The nanobody in this study covers a mixed surface on a helix-turn-helix protein from Paraburkholderia megapolitana: aromatic and aliphatic side chains on helices, an adjoining loop with exposed backbone, and several charged residues.

Target sequence: MSYQELISKALKGRSVNSVAKILGIPQPSLDRYVKGTQIPNYDVAFRMAEEAGVPPGEAFKMLADEAKRRKEEGQKPSFSRCSK

Starting nanobody: QVQLVESGGGLVQAGGSLRLSCAVSGRTFSIQAVGWFRQAPGKEREFVAGIRWRSGTTYVADSAKGRFTISRDNAKNSVYLQMDSLKPEDTALYYCAALVQVENPATGEEDIDAYWGQGTQVTVSS

Numbering is sequential along each chain and follows no antibody scheme. Every structure and every shift in binding described here comes from computation, with no measurement to confirm it. Each round edits the nanobody and is compared with the current lead, initially the starting design.

## Round 1: position 112

The edit p.Ile112Val shortens a CDR3 residue that rests against target Ile39, Asn41, Tyr42 and Leu63. Predicted affinity is essentially unchanged, and the lead stays. Valine keeps only the Asn41 contact, so the isoleucine's wider reach seems to add little in this setting.

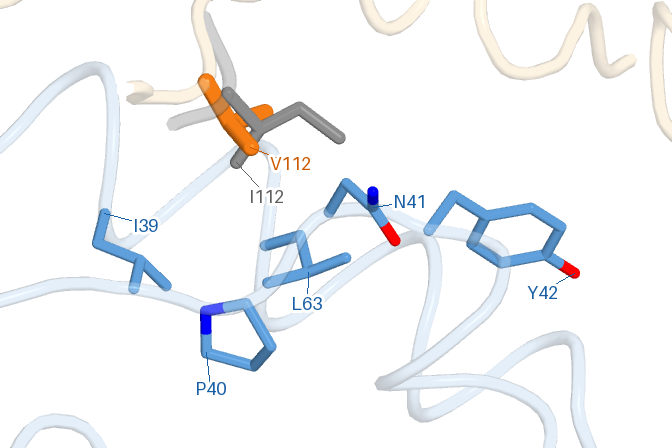
The p.Ile112Val site, with the old side chain in gray, the new one in orange, and target Ile39, Asn41, Tyr42 and Leu63 in blue. In every panel, a dashed line is a polar contact in that particular model; some don't hold up in repeat predictions, and the text doesn't count them.

## Round 2: position 109

Glu109 in CDR3 lies against target Arg32 and forms a salt bridge with it. With p.Glu109Met, the design ranks about level with the current lead and is not kept. Methionine touches target Arg32 and Gln38, and this packing may offset the lost charge pair.

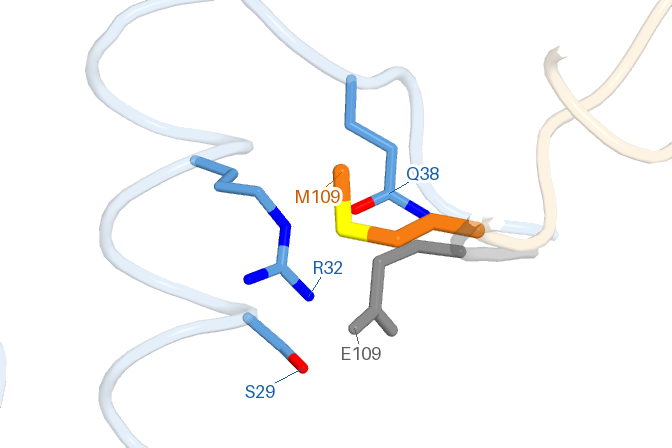
The p.Glu109Met edit beside target Ser29, Arg32 and Gln38.

## Round 3: positions 35, 109 and 111

This round combines p.Gly35Phe in CDR1 with p.Glu109Thr and p.Asp111Val in CDR3. The glycine grazes target Phe60, the glutamate pairs with target Arg32, and the aspartate hydrogen-bonds to the backbone of target Ile39. Predicted affinity is lower, and no reliable binding geometry emerges. Crowding at 35 and lost polar contacts are both plausible causes.

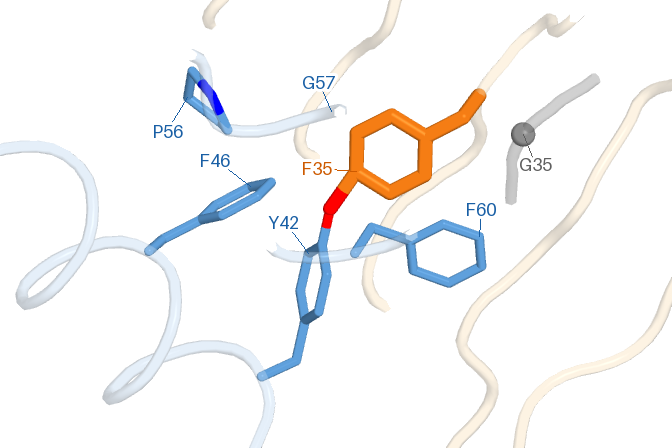
The p.Gly35Phe edit near target Tyr42, Phe46 and Phe60.

## Round 4: position 99

The edit p.Leu99Ser replaces a CDR3 leucine nestled among target Tyr42, Phe60, Leu63 and Ala64. It is predicted to destabilize the complex severely, and the nanobody can no longer be placed with confidence. A small, polar serine probably leaves this hydrophobic patch unfilled.

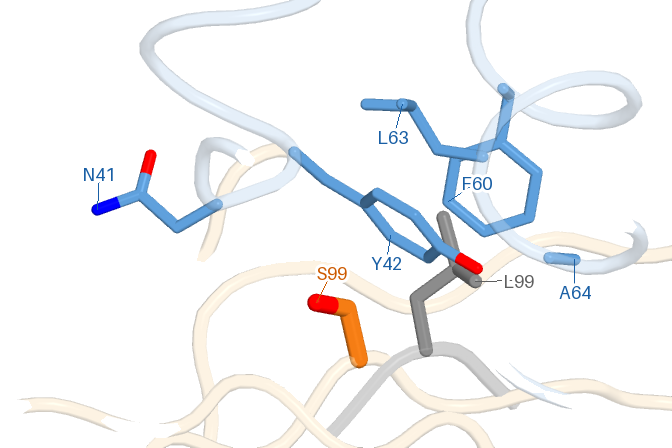
The p.Leu99Ser edit among target Tyr42, Phe60, Leu63 and Ala64.

## Round 5: positions 35, 110 and 111

Here p.Gly35Arg accompanies p.Glu110Asp and p.Asp111Gln. Gly35 sits at the edge of target Phe60, while Glu110 hydrogen-bonds to target Gln38 and Asn41, and Asp111 to the target Ile39 backbone. The variant ranks far lower, with an uncertain pose. A bulky charge beside an aromatic surface could be costly, though disturbed CDR3 hydrogen bonds could matter too.

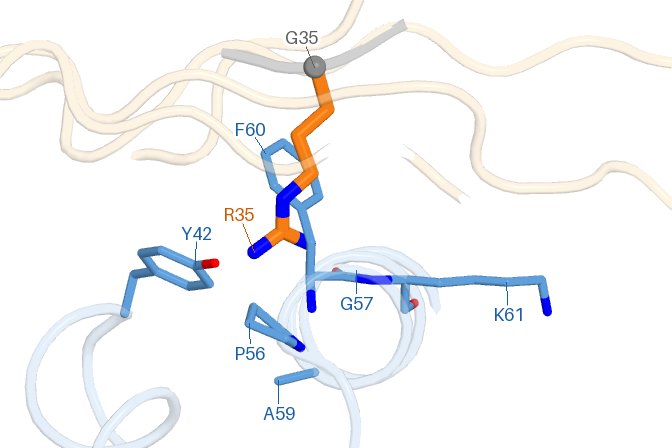
The p.Gly35Arg edit, overlaid on the earlier pose near target Tyr42, Phe60 and Lys61.

## Round 6: position 110

Glu110 bonds to target Gln38 through its backbone and also hydrogen-bonds to target Asn41. The edit p.Glu110Pro leaves predicted affinity about where it was, so the lead holds. Proline retains the Gln38 bond but loses the one to Asn41, and nanobody Gln32 meets target Tyr42 as Ile112 leaves it. The glutamate side chain appears dispensable.

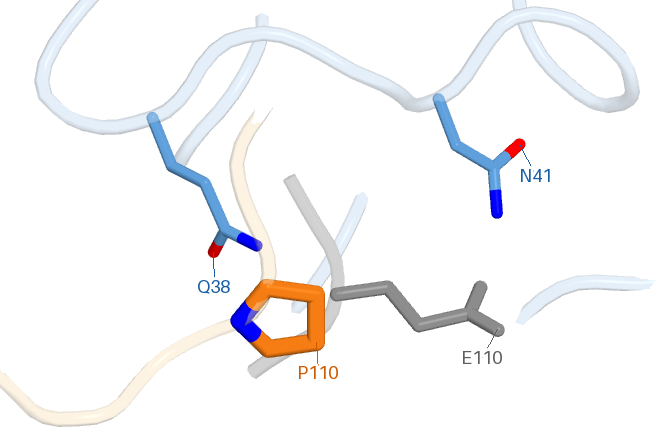
The p.Glu110Pro edit with target Gln38 and Asn41.

## Round 7: positions 101, 113 and 114

The CDR3 edits are p.Gln101Glu, p.Asp113Glu and p.Ala114Asp. Gln101 has no steady partner, Asp113 forms a salt bridge with target Lys71, and Ala114 lies on target Ala64 while its backbone bonds to that lysine. Predicted affinity is much lower, and the arrangement of the complex is unresolved. A carboxylate pressed against Ala64 would be hard to hydrate, but the round does not isolate that effect.

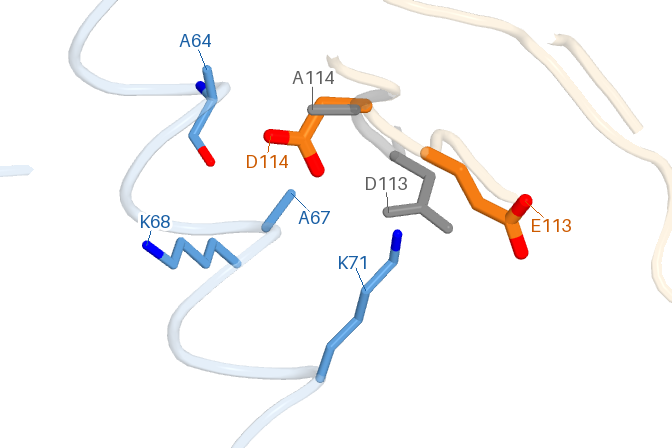
The p.Ala114Asp and p.Asp113Glu edits, overlaid on the earlier pose beside target Ala64, Ala67, Lys68 and Lys71.

## Round 8: position 97

Ala97, at the base of CDR3, just brushes target Phe60. After p.Ala97Tyr the design ranks lower and has no dependable pose. The space between the nanobody's body and the target helix may be too tight for an aromatic ring.

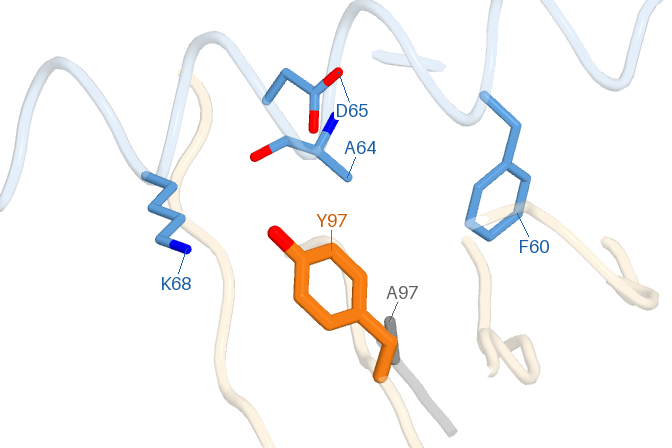
The p.Ala97Tyr edit near target Phe60, Ala64, Asp65 and Lys68.

## Round 9: position 35

The edit p.Gly35Ile adds a branched side chain where glycine only skims target Phe60. This is predicted to destabilize the complex. Isoleucine does pack on Phe60, but nanobody Phe37 loses that ring, and nanobody Tyr59 shifts to it from target Gly57. Although nanobody Gln32 also gains target Tyr42, the added bulk seems to displace better packing.

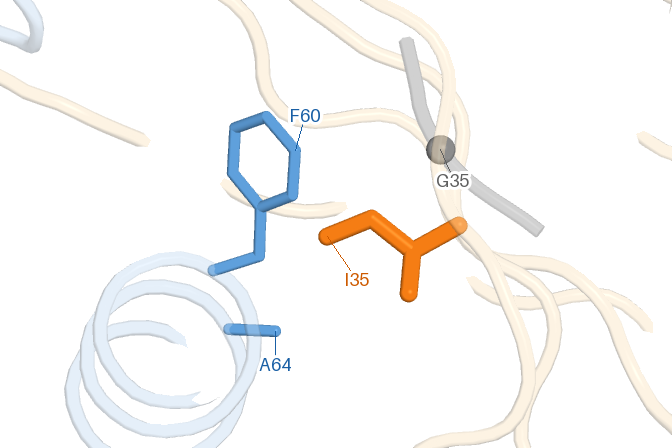
The p.Gly35Ile edit with target Phe60 and Ala64.

## Round 10: position 52

Arg52 in CDR2 lies along target Tyr42 and Phe46 and forms a salt bridge with target Asp43. Predicted affinity hardly moves with p.Arg52Lys, and the edit is dropped. Lysine preserves the salt bridge and the Tyr42 contact. It loses Phe46, and nanobody Ile112 slips off Tyr42, apparently at little cost.

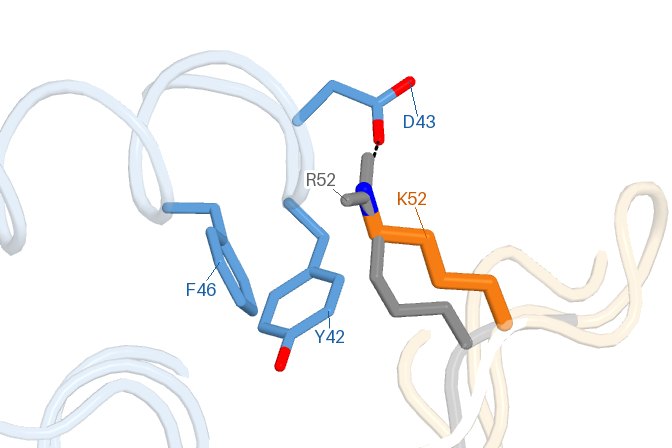
The p.Arg52Lys edit facing target Tyr42, Asp43 and Phe46.

## Round 11: positions 99, 105 and 109

This round brings together p.Leu99Trp, p.Pro105Tyr and p.Glu109Pro in CDR3. Leu99 occupies the patch around target Phe60, Pro105 makes no lasting contact, and Glu109 pairs with target Arg32. The combination ranks far lower and yields no trustworthy pose. Tryptophan may overfill the leucine's site, or removing one proline and adding another may reshape the loop.

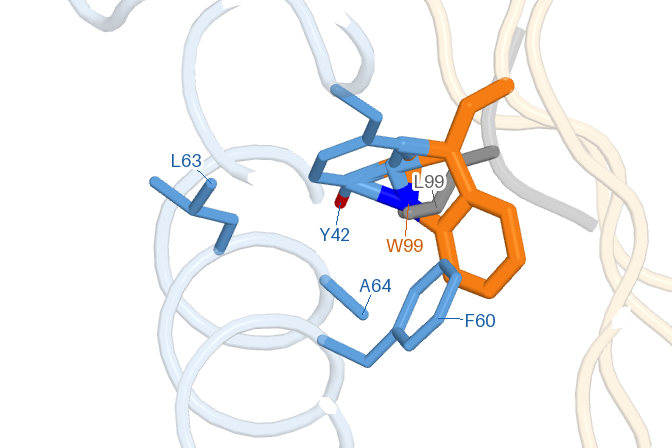
The p.Leu99Trp edit among target Tyr42, Phe60, Leu63 and Ala64.

## Round 12: positions 33, 111 and 112

The edits are p.Ala33Pro in CDR1, p.Asp111Glu and p.Ile112Val. Ala33 touches target Tyr42 and Phe60, Asp111 bonds to the target Ile39 backbone, and Ile112 spans target Ile39, Asn41, Tyr42 and Leu63. Predicted affinity is higher, and all three edits enter the current lead.

Pro33 keeps the alanine's partners, Glu111 packs on target Gln38 and Ile39, and Val112 rests on Ile39 and Leu63 while forming a backbone-to-backbone hydrogen bond with target Pro40. Nanobody Gln32 gains target Tyr42, whereas Phe47 and Glu109 lose their packing on target Phe60 and Arg32, respectively. CDR3 may now fit the target loop more closely. Since valine alone was neutral, the gain seems to need at least one of the other edits.

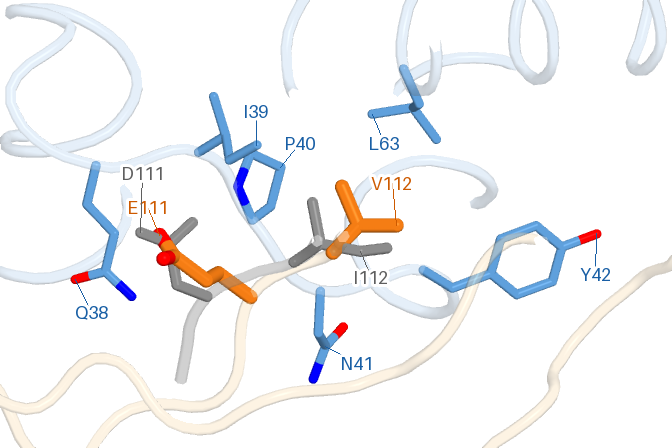
The p.Ile112Val and p.Asp111Glu edits along target Gln38, Ile39, Pro40 and Leu63.

## Round 13: positions 101, 104 and 110

In the current lead, Gln101 touches target Asn41, Asn104 touches target Gln38, and Glu110 only skirts the loop that carries them. Together, p.Gln101Asn, p.Asn104Ser and p.Glu110Pro are predicted to stabilize the complex, and all are carried forward.

Asn101 keeps the Asn41 contact and adds a hydrogen bond to the backbone of target Tyr42. Ser104 stays on Gln38, while Pro110 bonds to Gln38 through its backbone and packs on Asn41. A shorter amide and a stiffer loop may position these bonds well, though no single edit can be credited.

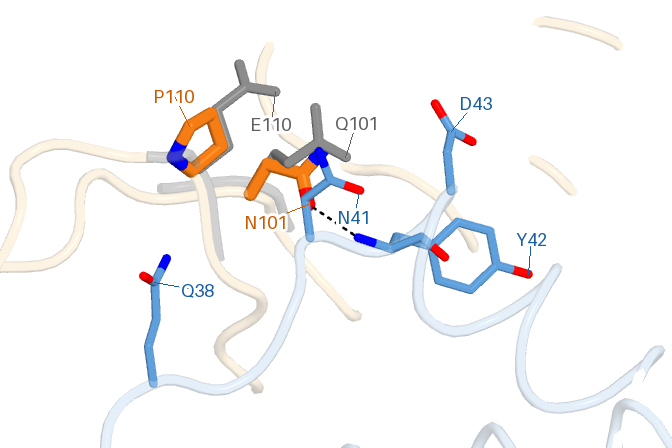
The p.Glu110Pro and p.Gln101Asn edits beside target Gln38, Asn41 and Tyr42.

## Round 14: positions 35, 112 and 113

Aromatic residues arrive with p.Gly35Tyr, p.Val112Trp and p.Asp113Trp. Gly35 borders target Phe60, Val112 packs on target Ile39, Asn41 and Leu63 and bonds to Pro40, and Asp113 pairs with target Lys71. Predicted affinity is far lower, with no convincing pose. The large rings probably crowd the interface, and position 113 can no longer form a salt bridge.

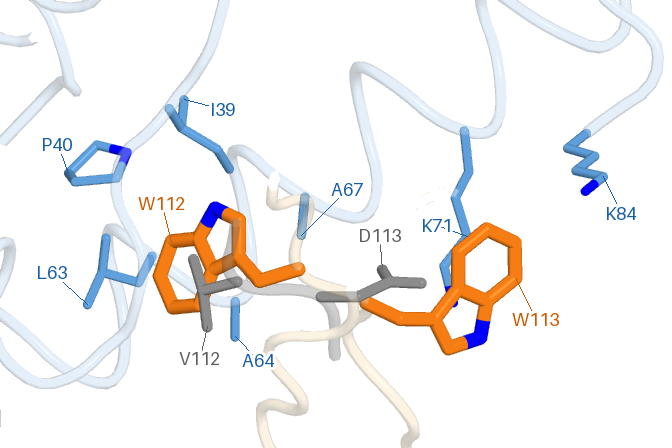
The p.Val112Trp and p.Asp113Trp edits, overlaid on the earlier pose near target Ile39, Pro40, Leu63 and Lys71.

## Round 15: positions 110, 111 and 114

The edits p.Pro110Thr, p.Glu111Asp and p.Ala114Glu alter residues that respectively meet target Gln38 and Asn41, Gln38 and Ile39, and Ala64 and Lys71. They are predicted to destabilize the complex greatly, leaving its geometry in doubt. As in round 7, an acid replaces the alanine facing target Ala64, but undoing recent changes at 110 and 111 could also contribute.

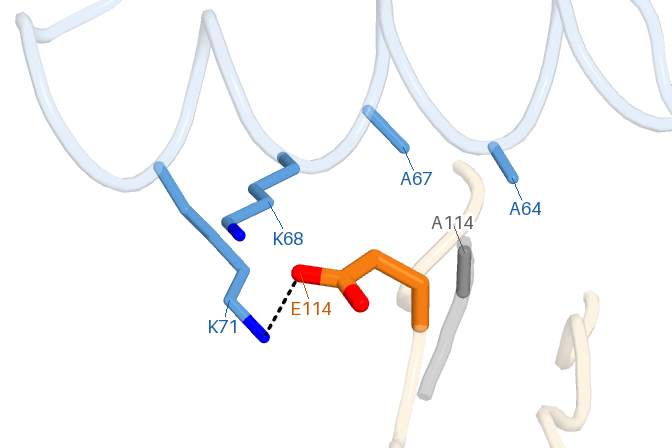
The p.Ala114Glu edit near target Ala64, Ala67, Lys68 and Lys71.

## Round 16: positions 52, 112 and 115

This round joins p.Arg52Asn, p.Val112Gly and p.Tyr115Leu. Arg52 now packs only on target Tyr42, Val112 sits between the target loop and Leu63, and Tyr115 in CDR3 grazes target Lys71. The design ranks much lower.

Asn52 barely reaches target Phe46, and Leu115 has no steady partner. Gly112 makes backbone hydrogen bonds with target Ile39 and Pro40 but offers no side-chain packing, and nanobody Thr107, Pro110 and Glu111 lose contacts with the same loop. CDR3 may have loosened, outweighing new packing by nanobody Pro33 and Phe47.

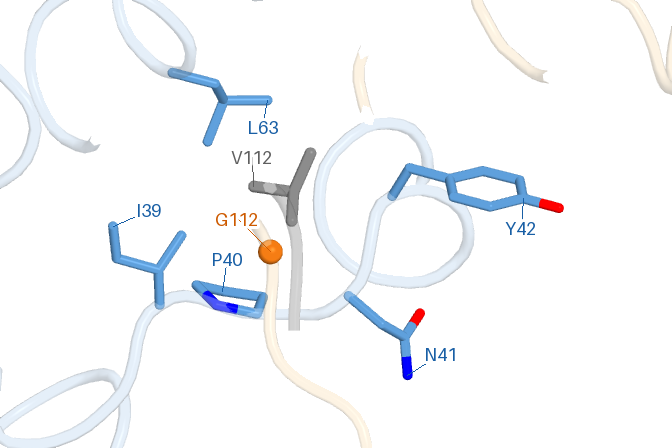
The p.Val112Gly edit with target Ile39, Pro40, Asn41 and Leu63.

## Round 17: position 101

Asn101 packs on target Asn41 and hydrogen-bonds to the target Tyr42 backbone. With p.Asn101Leu, predicted affinity is sharply lower. Leucine is similar in size but cannot make that bond, and it scarcely touches Asn41. Nanobody Val112 also loses its bond to target Pro40, and Pro110 and Trp116 lose packing, suggesting that the asparagine helps anchor the whole CDR3 loop.

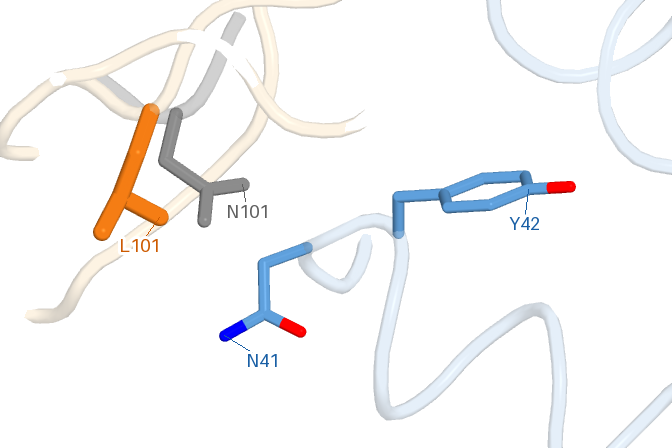
The p.Asn101Leu edit beside target Asn41 and Tyr42.

## Round 18: position 52

The edit p.Arg52Gln puts a neutral amide in place of the arginine, which lies on target Tyr42 without its original salt bridge. The variant ranks higher and becomes the current lead. Glutamine only lightly touches target Phe46 and Pro56, and nanobody Pro110 loses its packing on target Asn41, so the contacts do not explain the gain. Removing an unpaired charge may lower the cost of shedding water.

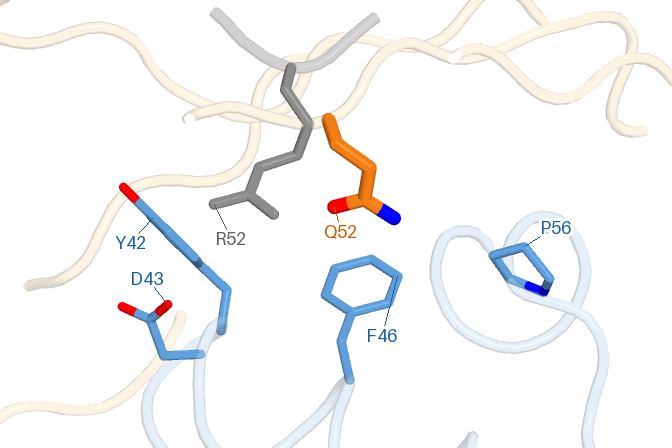
The p.Arg52Gln edit near target Tyr42, Asp43, Phe46 and Pro56.

## What the target asks of a binder

The best design is that of round 18, carrying p.Ala33Pro, p.Arg52Gln, p.Gln101Asn, p.Asn104Ser, p.Glu110Pro, p.Asp111Glu and p.Ile112Val. Its predicted affinity is far higher than that of the starting design, and its interface is modelled with confidence.

Final nanobody: QVQLVESGGGLVQAGGSLRLSCAVSGRTFSIQPVGWFRQAPGKEREFVAGIQWRSGTTYVADSAKGRFTISRDNAKNSVYLQMDSLKPEDTALYYCAALVNVESPATGEPEVDAYWGQGTQVTVSS

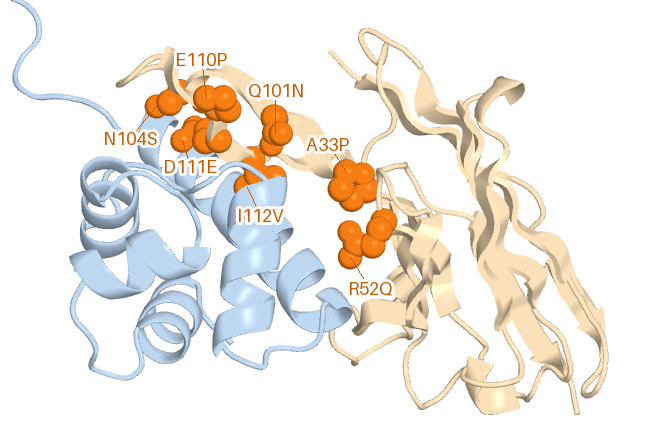
The whole final complex, with the target in pale blue, the nanobody in pale orange, and side chains that differ from the start as orange spheres.

The predictions favor a close hydrophobic fit over target Tyr42, Phe46 and Phe60, centered on nanobody Leu99. Around it, nanobody Pro33, Phe37, Phe47, Trp53 and Tyr59 extend the packing, with Trp53 also hydrogen-bonding to target Asp43. Nearby positions 35 and 97 do best as glycine and alanine, and neutral glutamine is preferred to arginine at 52 in the final setting.

Along the target stretch from Gln38 to Tyr42, the predictions favor well-placed hydrogen bonds: from the Asn101 side chain to the target Tyr42 backbone, from the Pro110 backbone to target Gln38, and between the backbones of Val112 and target Pro40. Valine also supplies compact packing on target Ile39 and Leu63. Nanobody Glu109 and Asp113 pair with target Arg32 and Lys71, although the charge at 109 appears replaceable.

The clearest changes to avoid, by these predictions, are serine at 99, leucine at 101, and bulk at 35 or 97. Acids at 114 and either glycine or tryptophan at 112 are also suspect, but were tried only alongside other edits.